# Reshaping a nanobody against Spiroplasma P-II

The target is nitrogen regulatory protein P-II from Spiroplasma: MIVNEKSNLLIVYFETGEEVINQISNIIREYKLIDAKISGYGYLERIEYGVLSQIDPFFLSKHLQEGLITVTDFLGMIENREFNIMVSSVDSNFLRHQGKLISGIVINSFTLILEILTTE

The starting binder is a nanobody: QVQLQESGGGLVQPGGSLRLSCAASGFTFDDSFMNWVRQAPGEGREWVSSIHWIDGTTYYADSVKGRFTIARDNVKNTLYLLMDSLKSDDTAVYYCARFAKAKGQNFYYEDSWGQGTQVTVSS

Co-folded model of the target and the binder:
């Protein structure tokens, strides 16, 4: 991956085969991020996502899709070094894959934008 | 690698009892839940019961509360489901499952599950 720093933004370019969740964890550790907004766009060859299944205890059901996946929404937050990402995507059969991102493997390209939030 | 193997299923009359077992191996004591999940023919999976592996806190679906008991034996690394007052709509394949906390994130999701054991309640 390639990281471009612009003021309070980190613009991250992923390449084919990179896993988005692991790389976000690495960026948090390397850049010592505490709080940030997350956005992104691009393409995945594999997505694992969670859909709410029950509240008490709070659990998500896991779903997996492989193939050619277009990410249409990718929004989240880093809060106190933990992060959460909600994703919406569509596959080549026009089926929707939406939920909380568990993992995603990039195909072609994926751009991540981290807007660092400072405490003042 | 996590391995889960269920046993103890069978055919039983309504009102009867069964004890299911799940042999667990290949994981460490971390922040996880062990779960029983069931699936009737042509239906989706239904969560039945959970136990937090370390602290032993238990949870039950309303449909089984008061009739089923989840338990663990940390010496044998075995999960149990004691089923009493069985009804025909308890008929399903019962799966033992581990739900893990997502690394770097604050939620639980299903991580692994066994092959299942059939429970049939019929008159």
């Amino acid at each position: 991956m390639i990281v471009n720093e612009k003021s309070n933004l980190l613009i991250v370019y992923f390449e084919t085969g990179e896993e988005v969740i692991n790389q976000i964890s690495n960026i948090i550790r390397e850049y010592k991020l505490i709080d940030a907004k997350i956005s992104g766009y691009g393409y995945l060859e594999r997505i694992e996502y969670g859909v709410l299944s029950q509240i008490d205890p709070f659990f998500l059901s896991k779903h997996l899709q492989e193939g050619l996946i277009t990410v249409t929404d990718f929004l989240g937050m880093i809060e106190n070094r933990e992060f959460n990402i909600m994703v919406s995507s569509v596959d080549s059969n026009f089926l929707r894959h939406q939920g909380k991102l568990i993992s995603g493997i990039v195909i072609n390209s994926f751009t991540l934008i981290l807007e660092i939030l400072t405490t003042e | 690698q996590v391995q889960l193997q269920e046993s103890g299923g069978g055919l039983v009359q309504p009102g009867g009892s069964l004890r299911l077992s799940c042999a667990a191996s290949g994981f460490t004591f971390d922040d996880s839940f062990m779960n029983w999940v069931r699936q009737a023919p042509g239906e989706g999976r239904e969560w039945v019961s959970s136990i937090h592996w370390i602290d032993g806190t238990t949870y039950y679906a309303d449909s089984v509360k008061g009739r089923f008991t989840i338990a663990r034996d940390n010496v044998k690394n075995t999960l149990y489901l004691l089923m009493d007052s069985l009804k025909s709509d308890d008929t399903a394949v019962y799966y033992c499952a581990r739900f893990a906390k997502a690394k770097g994130q604050n939620f639980y999701y299903e991580d692994s599950w066994g092959q299942g054991t059939q429970v049939t309640v019929s008159s």

The site spans a target loop around Pro57 and strands bearing Phe59 through Lys62, Phe83, and Lys100 through Ile102. The nanobody's third binding loop, CDR3, supplies most of the starting contacts, including backbone hydrogen bonds with target Leu60 and Phe83. Numbering runs sequentially along each chain, without an antibody scheme.

Every structure and outcome here comes from computation, not from laboratory measurement. Each design makes replacements in the baseline, the best nanobody so far, and is compared with it.

## Phe33Ile and Tyr109His

With isoleucine in place of Phe33 and histidine in place of Tyr109, predicted affinity decreases. In the baseline, Phe33 in CDR1 rests on target Phe59, while Tyr109 in CDR3 lies against target Lys62 and Ile102. Smaller side chains may cover these surfaces less well, though the new arrangement is uncertain.

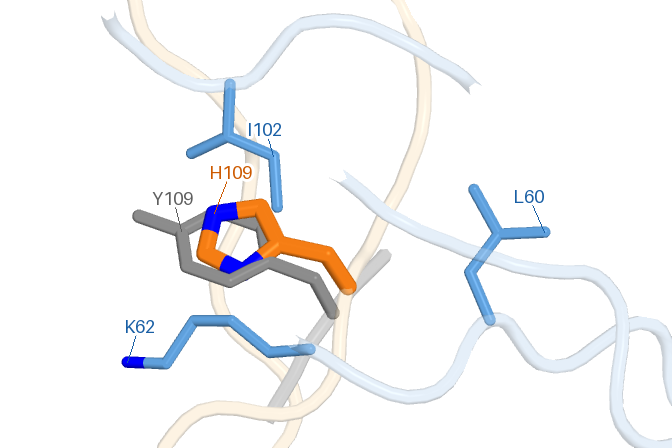
Tyr109His, with the old side chain gray, the new one orange, and target Leu60, Lys62 and Ile102 blue. Dashes in these pictures mark polar contacts in a single prediction; the text follows the consensus of the predictions, so the two can differ.

## Lys101Tyr and Glu110Tyr

Tyrosine in place of both Lys101 and Glu110 decreases predicted affinity sharply. These CDR3 residues originally graze target Glu82 and lean on target Lys62, respectively. Losing two complementary charges could matter, but there is no dependable model of the new complex.

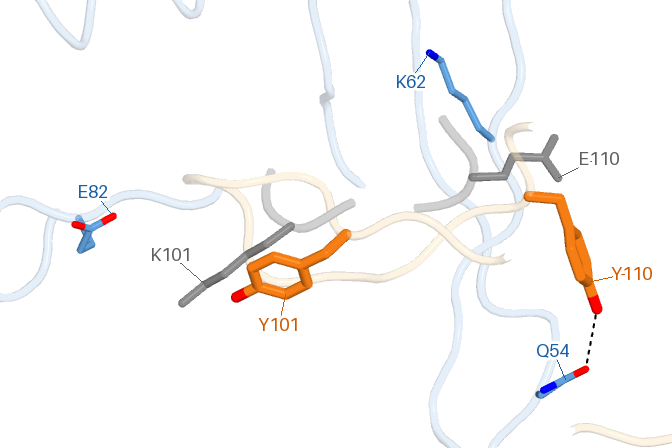
Glu110Tyr and Lys101Tyr with target Gln54, Lys62 and Glu82.

## Phe33Tyr and Asn106Leu

Predicted affinity falls steeply with tyrosine in place of Phe33 and leucine in place of Asn106. The first adds a hydroxyl beside target Phe59. The second puts a greasy group where CDR3 brushes target Glu82, Phe83 and Asn84, a largely polar patch. Without a reliable pose, either could be responsible.

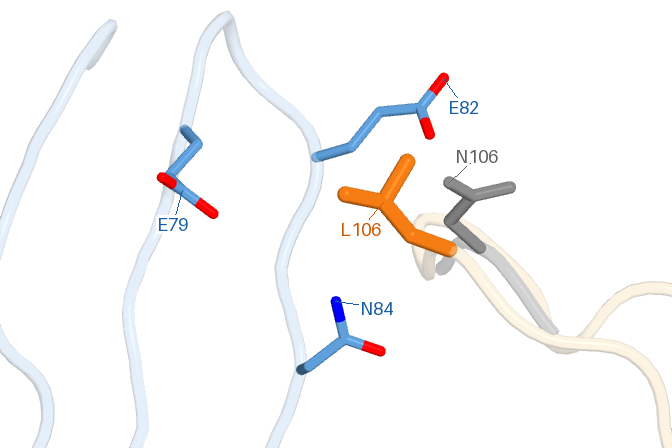
Asn106Leu near target Glu79, Glu82 and Asn84.

## Gln105Lys and Asn106Asp

This design has lysine in place of Gln105 and aspartate in place of Asn106, and predicted affinity decreases greatly. Both introduce charge into CDR3 near target Phe83, against which the glutamine sits. Burying charge there may be costly, although the new contacts are unresolved.

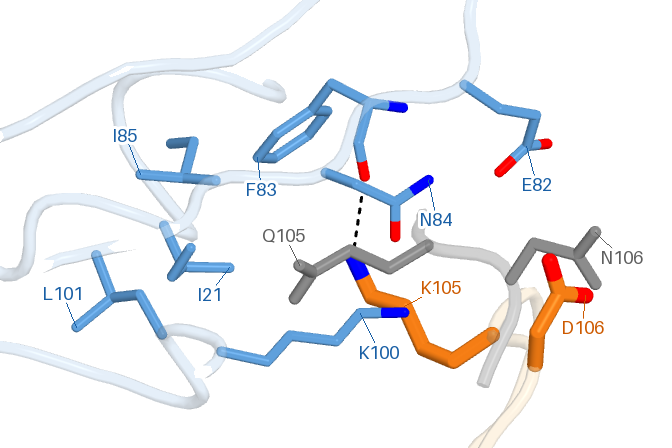
Gln105Lys and Asn106Asp among target Glu82, Phe83, Asn84 and Lys100.

## Tyr108Asp and Tyr109Pro

Aspartate in place of Tyr108 and proline in place of Tyr109 bring a large decrease in predicted affinity. Binder Tyr108 ordinarily contacts target Phe59 and pairs its backbone with target Leu60. No clear pose emerges, but two rings are gone, and proline may distort that neighboring backbone pairing.

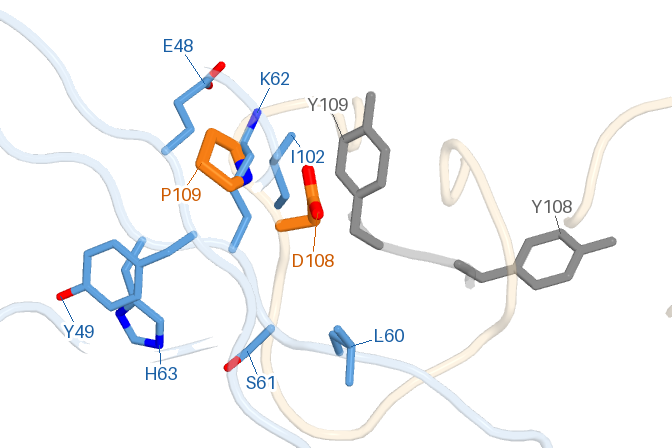
Tyr108Asp and Tyr109Pro, overlaid on the baseline pose, with target Leu60, Lys62 and Ile102.

## Gln105Ile and Glu110Asp

With isoleucine in place of Gln105 and aspartate in place of Glu110, predicted affinity drops markedly. The original residues lie against target Phe83 and Lys62, respectively. Shorter side chains might miss these partners, but the complex is too uncertain to tell.

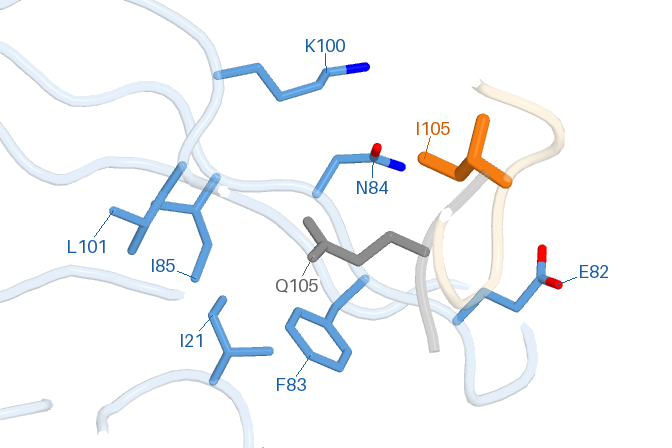
Gln105Ile, overlaid on the baseline pose, near target Phe83, Lys100 and Leu101.

## Phe107Ile and Glu110Asp

Predicted affinity decreases with isoleucine in place of Phe107 and aspartate in place of Glu110. Binder Phe107 nestles among target Leu60, Lys100 and Ile102. Isoleucine is also hydrophobic but may not span them as a ring does. The new pose is unreliable, and the starting nanobody remains the baseline.

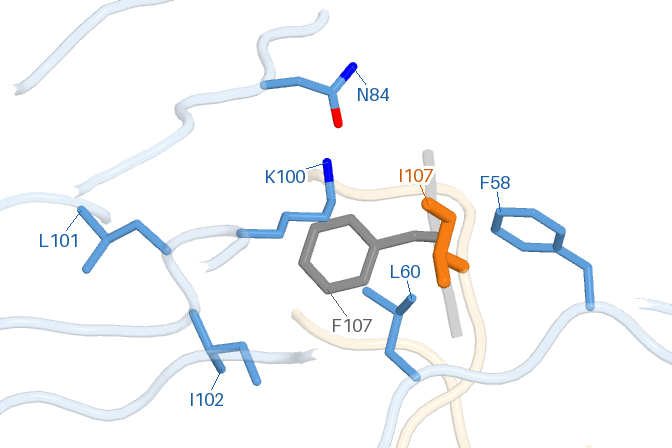
Phe107Ile among target Leu60, Lys100 and Ile102.

## Phe99Val and Glu110Asp

With valine in place of Phe99 and aspartate in place of Glu110, predicted affinity increases. Val99 in CDR3 still touches target Phe59. Where the glutamate simply leans on target Lys62, Asp110 hydrogen bonds to that residue's backbone, contacts target Ser61 and pairs backbones with target Leu60. Binder Phe33 and Ser50 also reach target Pro57, and binder Asn35 meets target Phe59.

The smaller pair may let the nanobody settle closer, though Asp110 evidently does not succeed in every combination. Both replacements enter the baseline.

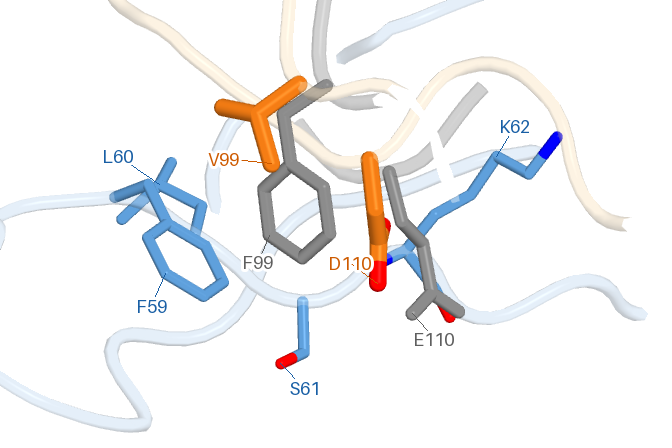
Glu110Asp and Phe99Val along target Phe59, Leu60, Ser61 and Lys62.

## Phe33Leu and Tyr109Ala

Leucine in place of Phe33 and alanine in place of Tyr109 decrease predicted affinity substantially. The baseline's Phe33 touches target Pro57, and its Tyr109 covers target Leu60, Lys62 and Ile102. Alanine's methyl group probably cannot fill that space, although this design cannot be placed with confidence.

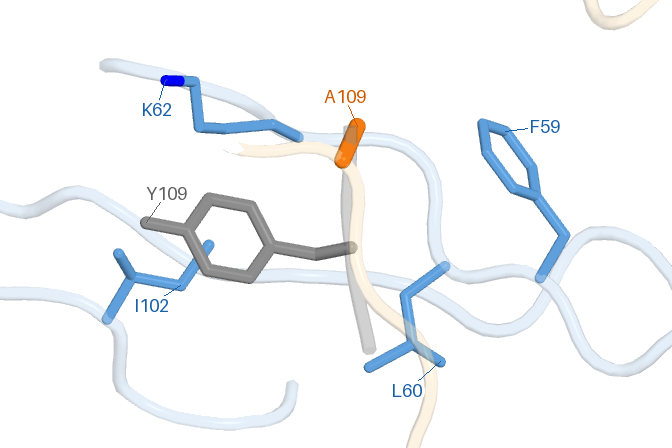
Tyr109Ala with target Phe59, Leu60, Lys62 and Ile102.

## Phe29Leu and Phe33Tyr

Leucine in place of Phe29 and tyrosine in place of Phe33 increase predicted affinity. Tyr33 reaches target Phe59 as well as Pro57, and binder Gln105 gains a hydrogen bond to the backbone of target Leu101. Aromatic rings pack well on both proline and phenylalanine, which may help here. Neither residue at position 29 makes lasting target contact, but an indirect effect on CDR1 is possible. Both replacements carry forward.

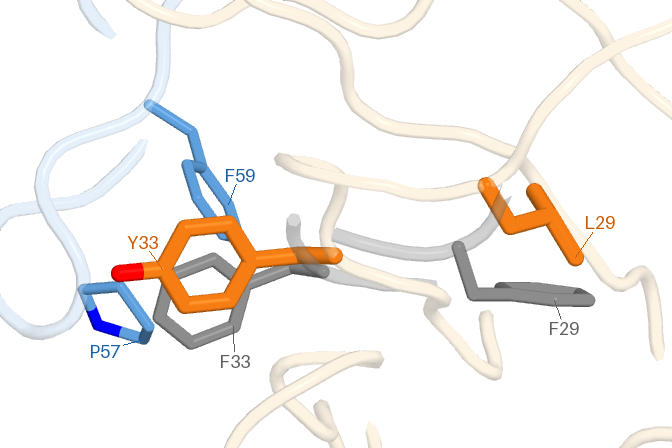
Phe33Tyr and Phe29Leu with target Pro57 and Phe59.

## Tyr33Phe and Asp110Glu

Predicted affinity decreases sharply with phenylalanine in place of Tyr33 and glutamate in place of Asp110. The ring still meets target Pro57 and Phe59. Glu110 pairs backbones with target Leu60 but lacks aspartate's contacts with target Ser61 and Lys62. That loss may contribute, and a new hydrogen bond from binder Asn106 to target Asn84 does not rescue the design.

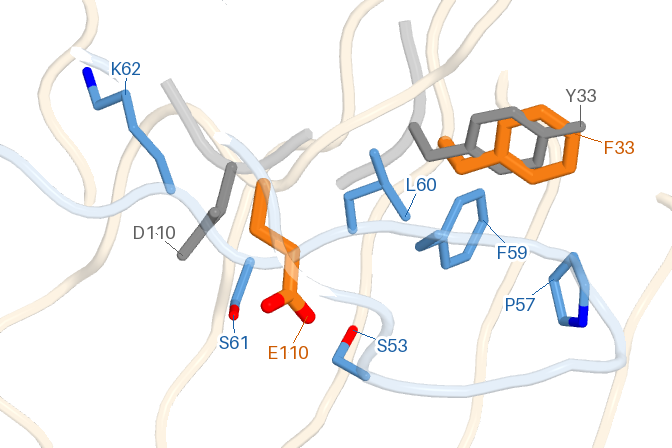
Asp110Glu and Tyr33Phe with target Pro57 and Phe59 through Lys62.

## Tyr59Phe and Gln105Asp

Phenylalanine in place of the binder's Tyr59 and aspartate in place of Gln105 greatly decrease predicted affinity. Position 59, in CDR2, stays against target Asp56 and Pro57. Asp105 trades contacts with target Phe83 and Leu101 for a salt bridge to target Lys100.

Meanwhile, binder Lys101 loses its salt bridge with target Glu82, binder Gly104 its backbone bond with target Phe83, and binder Phe107 its contact with target Ile102. The new charge pair may pull CDR3 out of position.

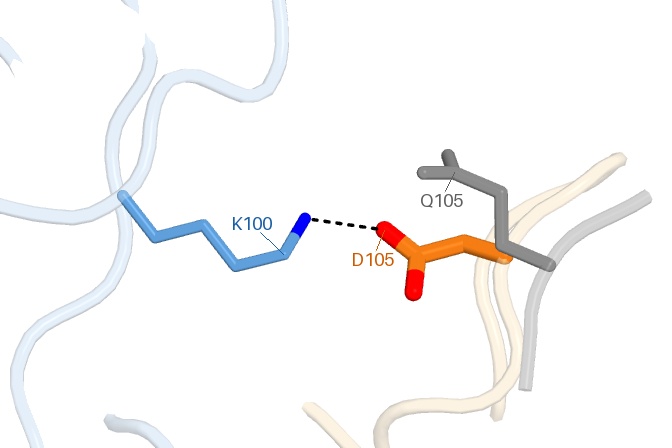
Gln105Asp and target Lys100, with the baseline binder overlaid on the new pose.

## Ile54Lys and Val99Tyr

Predicted affinity increases with lysine in place of Ile54 and tyrosine in place of Val99. Position 54, in CDR2, has no consistent target contact before or after. Tyr99, like valine, touches target Phe59.

Elsewhere, binder Trp47 gains contact with target Pro57 as binder Ser50 loses it. Binder Lys103 forms a hydrogen bond to target Asn22, while binder Asp110 leaves target Ser61. The benefit may lie in this resettling, and neither replacement can be credited alone. Both join the baseline.

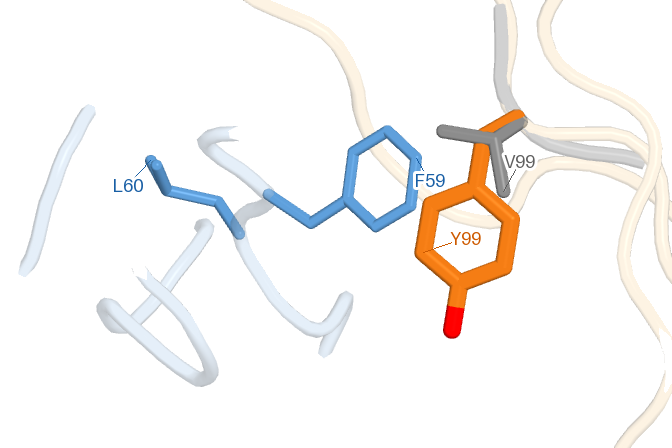
Val99Tyr beside target Phe59 and Leu60.

## Tyr99Phe and Asp110Glu

With phenylalanine in place of Tyr99 and glutamate in place of Asp110, predicted affinity decreases steeply. Yet Phe99 still meets target Phe59, and Glu110 keeps the bond to the backbone of target Lys62 while adding packing there and on target Ser61. The contacts do not explain this result.

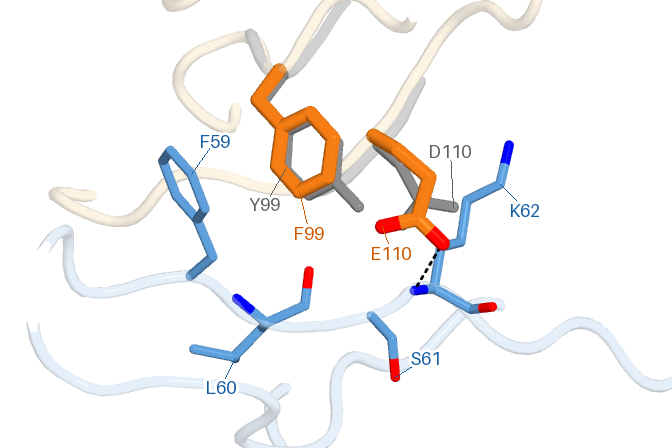
Asp110Glu and Tyr99Phe along target Phe59 through Lys62.

## Ser50Leu and Tyr108Phe

Leucine in place of Ser50 and phenylalanine in place of Tyr108 produce a large decrease in predicted affinity. Phe108 preserves the tyrosine's contacts. In CDR2, Leu50 touches target Pro57 in addition to Phe59, but binder Trp47 loses target Gln54, and binder Tyr59 loses target Asp56 and Pro57. Leucine's bulk may displace its neighbors, though the missing hydroxyl at 108 could also matter.

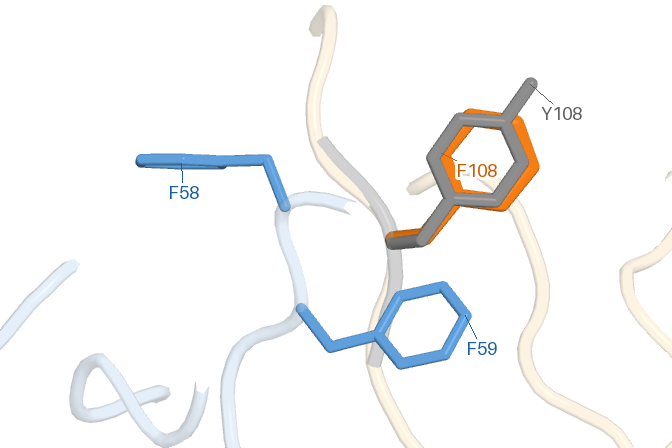
Tyr108Phe beside target Phe58 and Phe59.

## Gln105Lys and Asp110Glu

This design puts lysine in place of Gln105 and glutamate in place of Asp110, and predicted affinity falls far. The baseline residues hydrogen bond to the target backbone at Leu101 and Lys62, respectively. The new contacts are uncertain, but lysine may be repelled by nearby target Lys100.

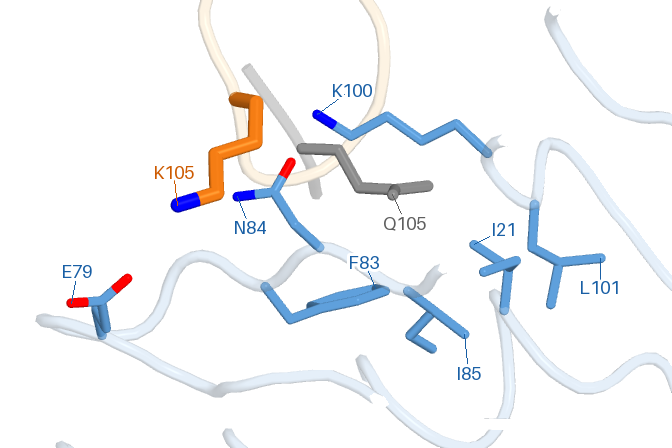
Gln105Lys, overlaid on the baseline pose, near target Phe83, Lys100 and Leu101.

## Tyr33Trp and Tyr99Ser

Predicted affinity decreases with tryptophan in place of Tyr33 and serine in place of Tyr99. Both still touch target Phe59, Trp33 keeps target Pro57, and binder Ser50 regains that proline. The contacts offer no clear cause, and the baseline stands.

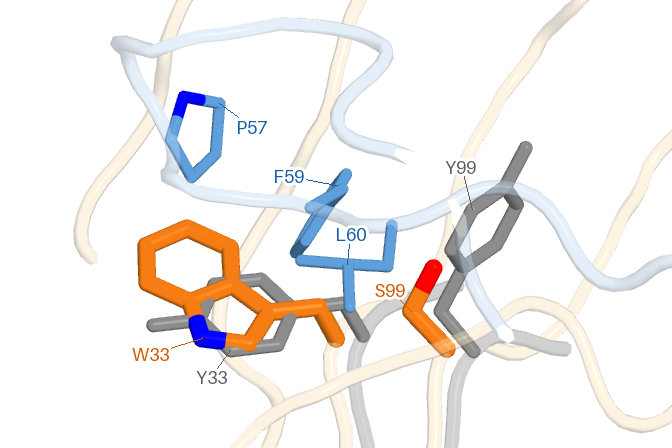
Tyr33Trp and Tyr99Ser with target Pro57, Phe59 and Leu60.

## The resulting nanobody

The best design is the one that introduces Lys54 and Tyr99 on top of Leu29, Tyr33 and Asp110. Its predicted affinity is far above that of the start, and its interface is modelled with confidence.

Its sequence is: QVQLQESGGGLVQPGGSLRLSCAASGFTLDDSYMNWVRQAPGEGREWVSSIHWKDGTTYYADSVKGRFTIARDNVKNTLYLLMDSLKSDDTAVYYCARYAKAKGQNFYYDDSWGQGTQVTVSS

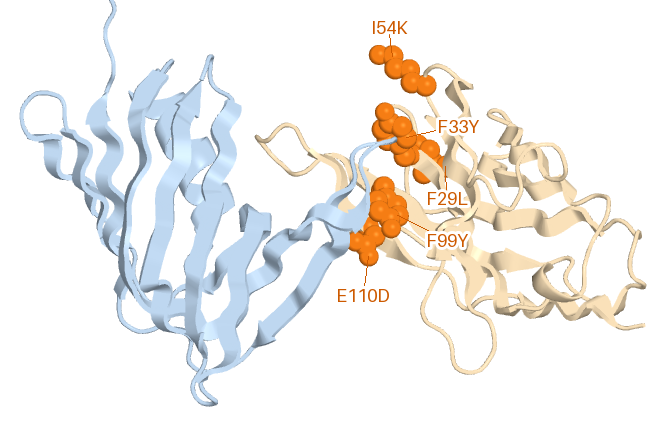
The whole complex, with the target pale blue, the binder pale orange and side chains that differ from the start as orange spheres.

## What this target wants from a binder

The predictions favor a largely aromatic cradle around target Pro57 and Phe59, built from binder Tyr33, Trp47, Tyr59, Tyr99 and Tyr108 alongside the smaller Asn35 and Ser50. A ring is not essential at 99, where valine also appears in an improved design. Binder Phe107 and Tyr109 provide broad rings to cover target Leu60 and Ile102.

They also favor hydrogen bonds to the target's backbone: from binder Gly104 and neutral Gln105 to target Phe83 and Leu101, and from binder Tyr108 and short, acidic Asp110 to target Leu60 and Lys62. Binder Lys101 and Lys103 add polar links to target Glu82 and Asn22.

On the binder, the predictions argue against losing the rings at 33 or 107 through 109, placing charge or isoleucine at 105, adding bulk at 50, and returning to glutamate at 110. Because the replacements come in pairs, each of these preferences remains an inference.